The starting design is a 70-residue minibinder that rests, mainly through its second and third helices, against a DUF1905 domain-containing protein from Parasphingorhabdus. All structures and binding effects described here are computed rather than measured.

Target sequence: MSNHAYMITNELWTWTSENRRGNYHFLSVPDDIEKEIRTHAAVRRLELGLPTKRGWGAVKVEATIGKTVWQTSMFPGIDENAYVLPVKASVRKAEGIVVGNKVSCKLELL

Starting binder: GDDDDDDDEPITPEMLTEIKQALIDIARKLGKSREWVREQLEEIRGMSGDDARIFLALLKRYELKLEEDD

Co-folded model of the target and the binder:
């Protein structure tokens, strides 16, 4: 088993940036899952001989909702320590999900 | 992009400049060093253009939140 998978289930929510007129959609990553993913990423970097010091803390992941798989990052969110996973429009259209839906998403560390 | 590959386009020089400036401004408000800024910038390596746009948007929001808490 070459990679560990994490499952989250949360409500899809939206945020509109004031300056860019961008409309973004996120799933919040629960604290316990976020900590596990970040720990796994730190161990992997150590095993690969990469710098262990992290910048802002963005973590590259492969995400799966339903049958749709894509690559993105989970980012430290706007709120206290809550990480967010962006769910781009092509994924939302393919899976028929909208704001307010509870969405199950598999995350695998890249 | 809302419907395309998020890995097709790299970070533009303009976006990199905006991200760097946002990090510098945040560093000033938090009392962080130039080395701290460099550490944050290492996140940009390998980041898609779509991820960079999200990162910049979140940085700008965080900067505003710091101003609100003052």
């Amino acid at each position: 088993m070459s990679n560990h998978a994490y499952m989250i289930t949360n409500e899809l929510w939206t945020w509109t940036s004031e300056n860019r007129r961008g409309n973004y959609h996120f799933l919040s990553v629960p604290d316990d899952i976020e900590k596990e993913i970040r720990t796994h990423a730190a161990v992997r970097r150590l095993e690969l001989g990469l710098p262990t010091k992290r910048g802002w803390g963005a973590v590259k992941v492969e995400a799966t909702i339903g049958k749709t798989v894509w690559q993105t990052s989970m980012f430290p969110g706007i709120d206290e320590n809550a990480y967010v996973l962006p769910v781009k429009a092509s994924v939302r259209k393919a899976e028929g999900i909208v704001v307010g839906n509870k969405v199950s998403c598999k995350l695998e560390l890249l | 992009g809302d419907d395309d590959d998020d890995d097709d386009e790299p970070i533009t020089p303009e976006m990199l400049t905006e991200i760097k400036q946002a990090l510098i401004d945040i560093a000033r408000k938090l009392g962080k060093s130039r080395e701290w800024v460099r550490e944050q910038l290492e996140e940009i390596r390998g980041m898609s253009g779509d991820d960079a746009r999200i990162f910049l948007a979140l940085l700008k929001r965080y900067e505003l939140k710091l101003e609100e808490d003052d």

The binder's third helix lays Ile54, Ala57 and Leu58 across a strand surface that includes the target's Trp15, Tyr24, Phe26 and Phe75. Beside it, Trp56 of a target loop is surrounded by side chains from all three binder helices, while the binder's Gln40 and Glu43 hydrogen-bond to that loop's backbone. Each candidate is made from, and compared with, the best design so far, called the reference.

With E39V, F55M and A57D, the binder is predicted to bind more strongly, and this candidate becomes the reference. Val39 and Met55 keep their predecessors' partners, target Lys53 for the first and Trp56 and Phe75 for the second. Asp57 adds hydrogen bonds to target Ser17 and Tyr24, which alanine's methyl group cannot make. These plausibly help, though the three swaps share the credit.

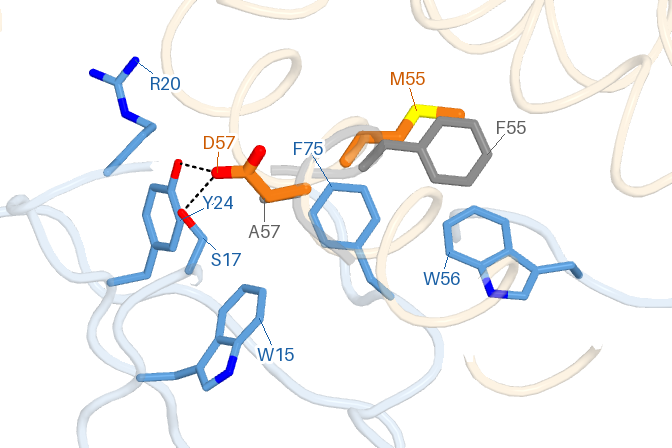
A57D and F55M near target Ser17, Tyr24, Trp56 and Phe75, with old side chains gray, new ones orange and target residues blue. Only one of the repeated predictions is pictured each time, with dashes for its possible hydrogen bonds; the description keeps to bonds found in a majority of the models.

The D57R and R61L form performs far worse than the reference in the prediction. The swaps remove the aspartate bonded to target Ser17 and Tyr24 and the arginine paired with target Asp79. No reliable bound arrangement emerges, so the new contacts cannot be read.

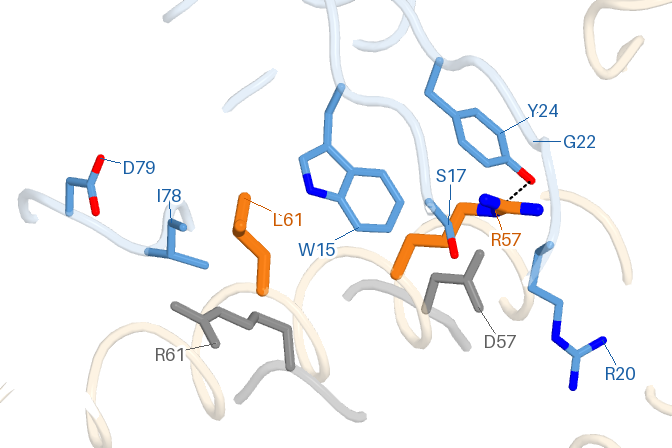
D57R and R61L near target Trp15, Ser17, Tyr24 and Asp79.

Combining M15V with R53N seems to help modelled binding, and both are carried forward. Binder position 15 makes no lasting contact before or after. In the third helix, Arg53 only grazes target Tyr24, whereas Asn53 forms a backbone hydrogen bond with it. The binder's Asp3 also gains a salt bridge to target Arg92, so the cause remains uncertain.

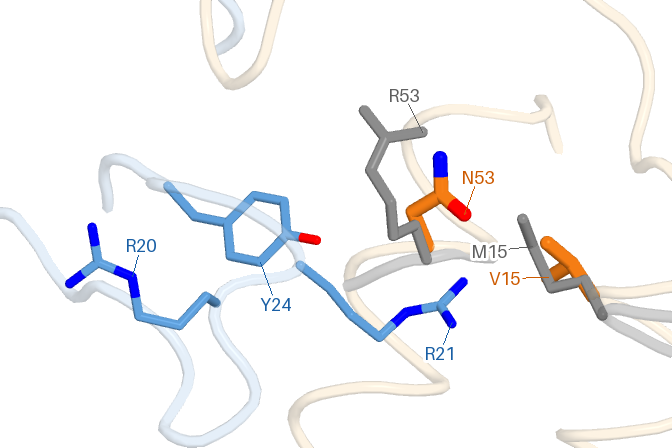
R53N and M15V, with target Arg20, Arg21 and Tyr24.

For D7E with R61K, predicted affinity is about level, and the reference stands. Glu7, in the binder's acidic tail, reaches a hydrogen bond with target Ser90. Lys61 lies against target Trp15 and Ile78 but lacks arginine's salt bridges to Glu18 and Asp79, which suggests those bridges are not essential.

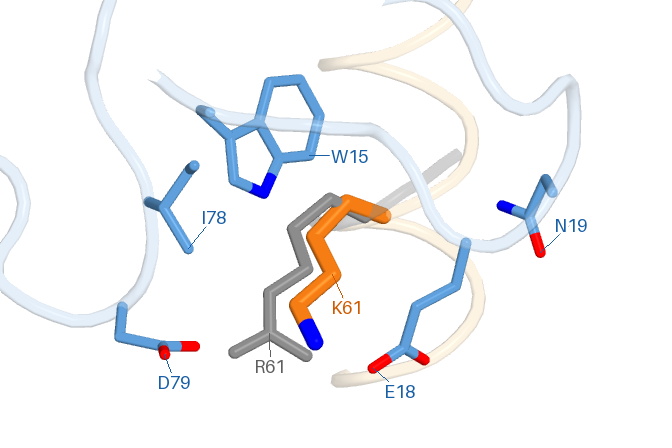
R61K near target Trp15, Glu18, Ile78 and Asp79.

Given Q40S alone, the binder is expected to bind more strongly, making this the new reference. Serine keeps glutamine's hydrogen bond to the backbone of target Trp56, while the binder's Val39 gains contact with target Gly55 and its Glu43 bonds to the backbone of Gly57. The shorter side chain probably lets the second helix settle more snugly against the loop.

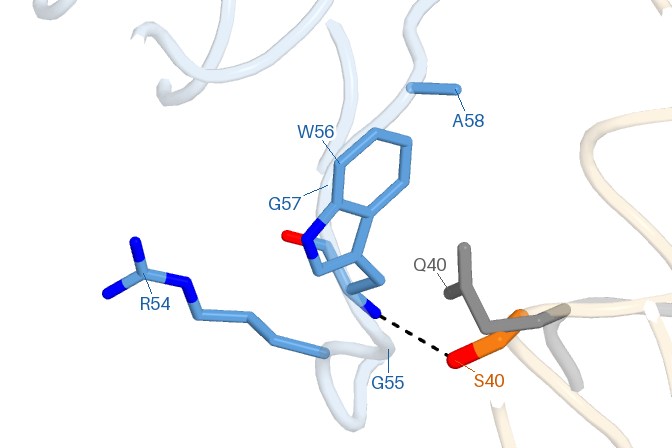
Q40S beside target Gly55, Trp56 and Gly57.

The L59F and R61Y candidate fares worse than the reference in the calculation. Phe59 meets target Trp56 as leucine does. Tyr61 bonds to the backbone of target Ile78 but gives up the salt bridges to Glu18 and Asp79. Since lysine also loses these without evident cost, the added aromatic bulk or the missing positive charge is a likelier cause.

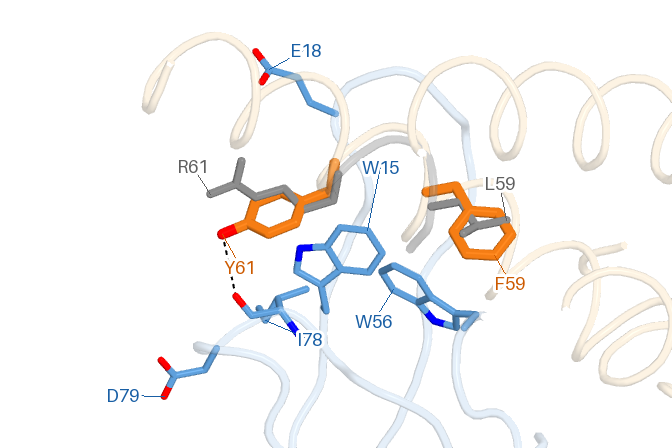
R61Y and L59F near target Glu18, Trp56, Ile78 and Asp79.

E35L appears neutral for predicted binding and is not kept. Leucine in the second helix lies against target Lys53, which glutamate only brushes, but this peripheral contact brings no net benefit.

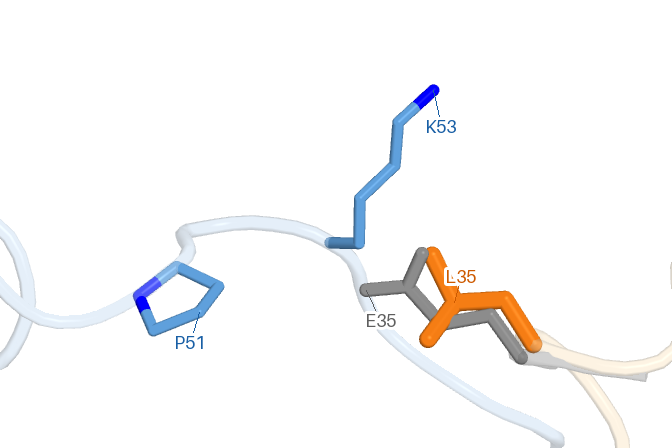
E35L near target Pro51 and Lys53.

With E35W, V39I and E43D together, computed affinity is again about unchanged. Trp35 finds no stable partner, and Ile39 extends valine's contacts to target Lys53. The shorter Asp43 loses the backbone of target Gly57 but still bonds to that of Ala58, perhaps enough to hold the loop. The reference stays.

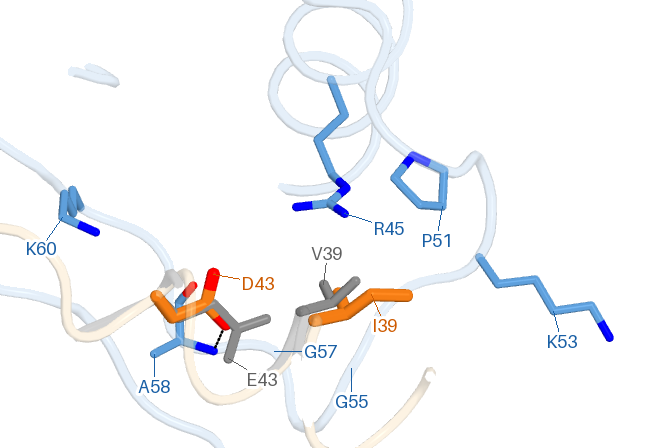
E43D and V39I near target Lys53, Gly55, Gly57 and Ala58.

If the binder takes L23A and L59K, it is predicted to bind far less strongly. Ala23, in the first helix, still touches target Trp56. Lys59 bonds to that residue's backbone, but it brings a charge into a hydrophobic cluster and close to the likewise positive target Arg54. Repulsion is a reasonable explanation, although shrinking Leu23 may also loosen the binder's core.

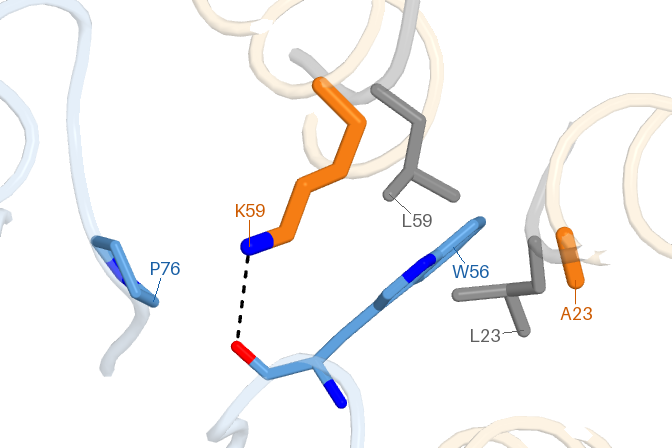
L59K and L23A near target Trp56 and Pro76.

The I54V and L59M form outperforms the reference in the model and replaces it. Val54 meets the same target residues as isoleucine, namely Tyr24, Phe26, Phe75 and Pro86, and Met59 takes over leucine's place against Trp56. Both remain hydrophobic, one smaller and one more flexible. A subtler fit is possible, but the contacts do not explain the gain.

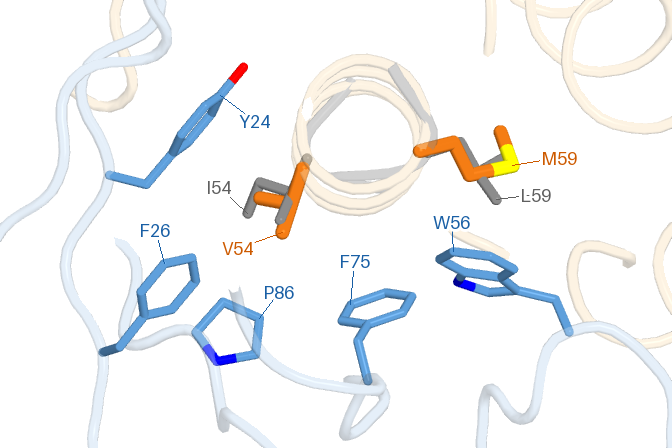
I54V and L59M among target Tyr24, Phe26, Trp56, Phe75 and Pro86.

The combination of I44M, V54E and D57M appears to hurt predicted binding severely. Met44 loses a faint contact with target Lys60. Glu54 puts a carboxylate on the aromatic surface and loses target Phe26 and Phe75, while Met57 cannot keep the hydrogen bonds to Ser17 and Tyr24. Exchanging the polar and nonpolar roles of these two positions probably mismatches both.

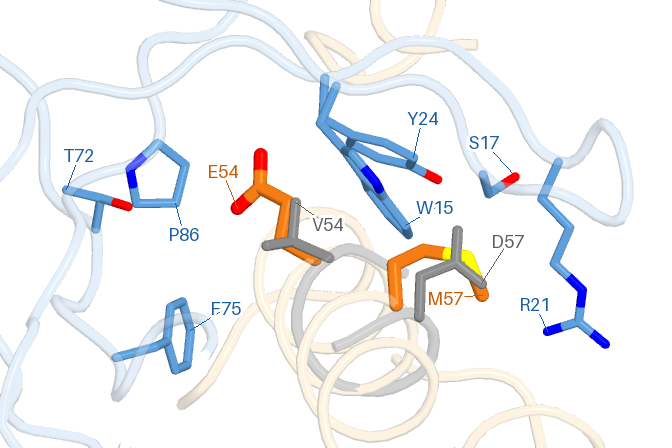
D57M and V54E near target Ser17, Tyr24, Phe75 and Pro86.

For L56F with D57Y, computed affinity falls sharply. Binder position 56 has no persistent target contact in either form. Tyr57 reaches target Arg21 and bonds to it, but the bonds to Ser17 and Tyr24 disappear, and the binder's Val54 loses target Pro86. The large ring may displace the helix.

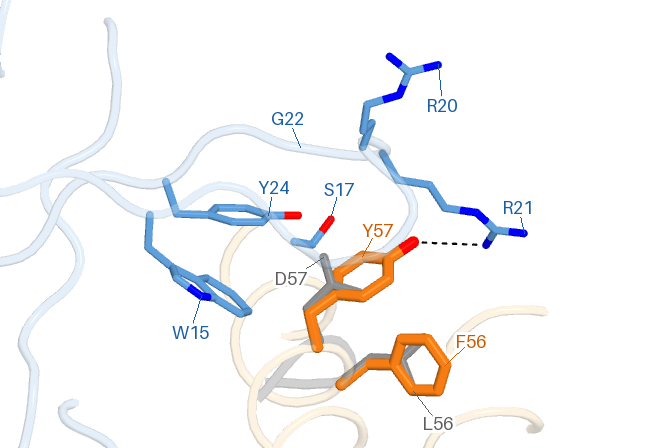
D57Y and L56F near target Ser17, Arg21 and Tyr24.

Carrying A22V and D50L, the binder is expected to bind about as strongly as the reference, which is retained. Binder position 22 stays clear of the target. Leu50 gains contacts with target Tyr24 and Lys88 that aspartate lacks, with no evident advantage.

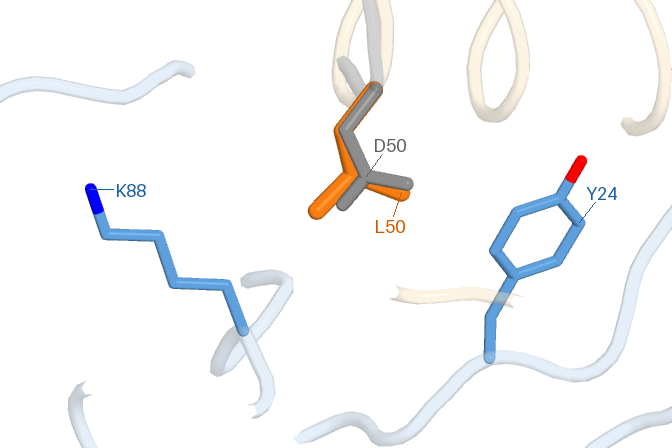
D50L near target Tyr24 and Lys88.

The M47Y form is predicted to perform far worse than the reference. In the loop before the binder's third helix, methionine rests on target Phe75. Tyrosine keeps that contact, adds Lys60 and bonds to Ser73, but the binder's Glu43 loses its backbone hydrogen bond with target Lys60. Despite its extra contacts, the rigid ring seems to crowd this junction.

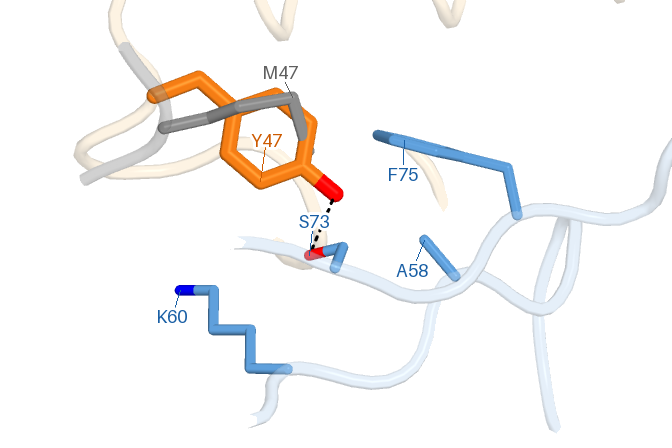
M47Y among target Ala58, Lys60, Ser73 and Phe75.

Pairing V39A with D50L looks neutral in the model, and neither is adopted. Ala39 only skims target Arg54 and Gly55, where valine makes firmer contact, and Leu50 again meets Tyr24 and Lys88. Both binder positions appear tolerant.

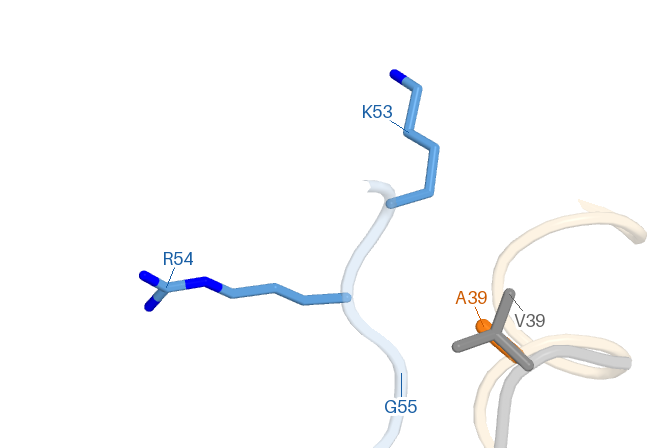
V39A beside target Lys53, Arg54 and Gly55.

With L58Y and K65N, predicted affinity drops steeply. Leu58 sits among target Trp15, Phe75 and Ile78, and tyrosine pushes further, to Phe26, Gly77 and Val84, while bonding to the backbone of Ile78. Asn65 trades a slight contact with target Asp79 for one with Ile78. Elsewhere the binder's Glu43, Met47 and Asn53 all lose contacts, suggesting that an overfilled pocket shifts the whole binder.

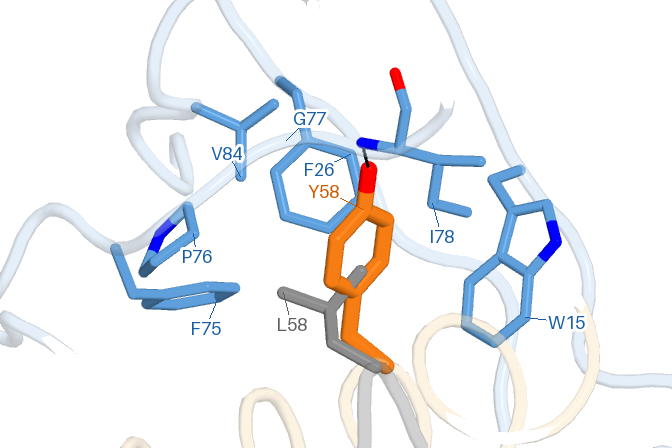
L58Y among target Trp15, Phe26, Phe75, Ile78 and Val84.

Given D7E alone, the binder should bind about as strongly as before, according to the prediction. The longer side chain adds a salt bridge to target Lys88 and a hydrogen bond to Ser90. Such bonds from a probably mobile, solvent-exposed tail may be worth little, and the swap is set aside.

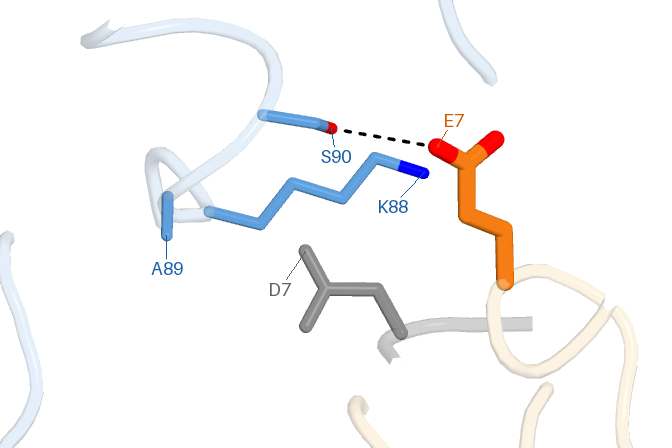
D7E near target Lys88, Ala89 and Ser90.

The N53Y form is computed to be on a par with the reference, which stays. Tyrosine loses asparagine's packing against target Tyr24 but preserves the backbone hydrogen bond, which needs no particular side chain.

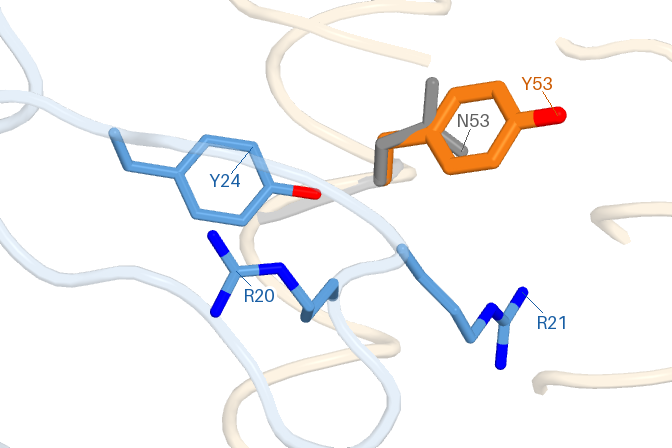
N53Y near target Arg20, Arg21 and Tyr24.

Together, E43F and L64Q seem to hurt modelled binding. Binder position 64 merely grazes target Glu18 either way. Phe43 lies against target Ala58 and Lys60 but cannot accept the hydrogen bonds that glutamate takes from the backbone of Gly55, Gly57 and Ala58. This is the likelier source of the loss, given that aspartate keeps some of that bonding and is tolerated.

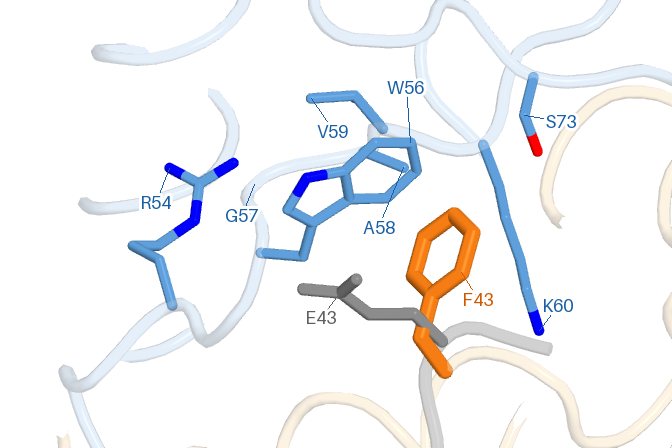
E43F near target Gly57, Ala58 and Lys60.

The best design overall is therefore the reference established by I54V and L59M, which also carries M15V, E39V, Q40S, R53N, F55M and A57D. It is predicted to bind far better than the starting design, with a confidently modelled interface.

Final binder: GDDDDDDDEPITPEVLTEIKQALIDIARKLGKSREWVRVSLEEIRGMSGDDANVMLDLMKRYELKLEEDD

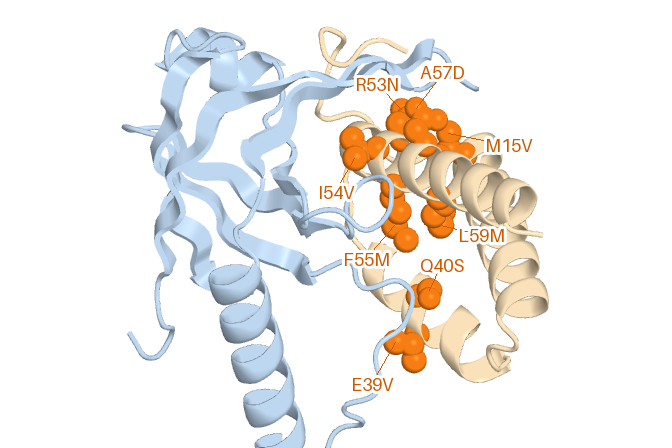
The whole final complex, with the target pale blue, the binder pale orange and side chains that differ from the start as orange spheres.

On the target's aromatic strand surface, the predictions favor modestly sized hydrophobic side chains from the binder: valine at 54, leucine at 58 and methionine at 47. At its edge they favor aspartate at binder position 57, bonded to target Ser17 and Tyr24, and a positive residue at 61, near target Asp79. Around target Trp56 they favor a hydrophobic enclosure built from the binder's Ile26, Trp36, Met55, Met59 and Tyr62. The backbone of that target loop is best met by a small hydrogen-bonding residue at binder position 40 and a carboxylate at 43.

The predictions disfavor tyrosine at binder positions 47 and 58, a charge at 54 or 59, bulky replacements for Asp57 and loss of the carboxylate at 43, although only the effect at 47 is seen in isolation. Added contacts at peripheral binder positions 7, 35 and 50 bring no predicted gain. What this target appears to reward is a close fit with well-placed hydrogen bonds, more than a larger contact surface.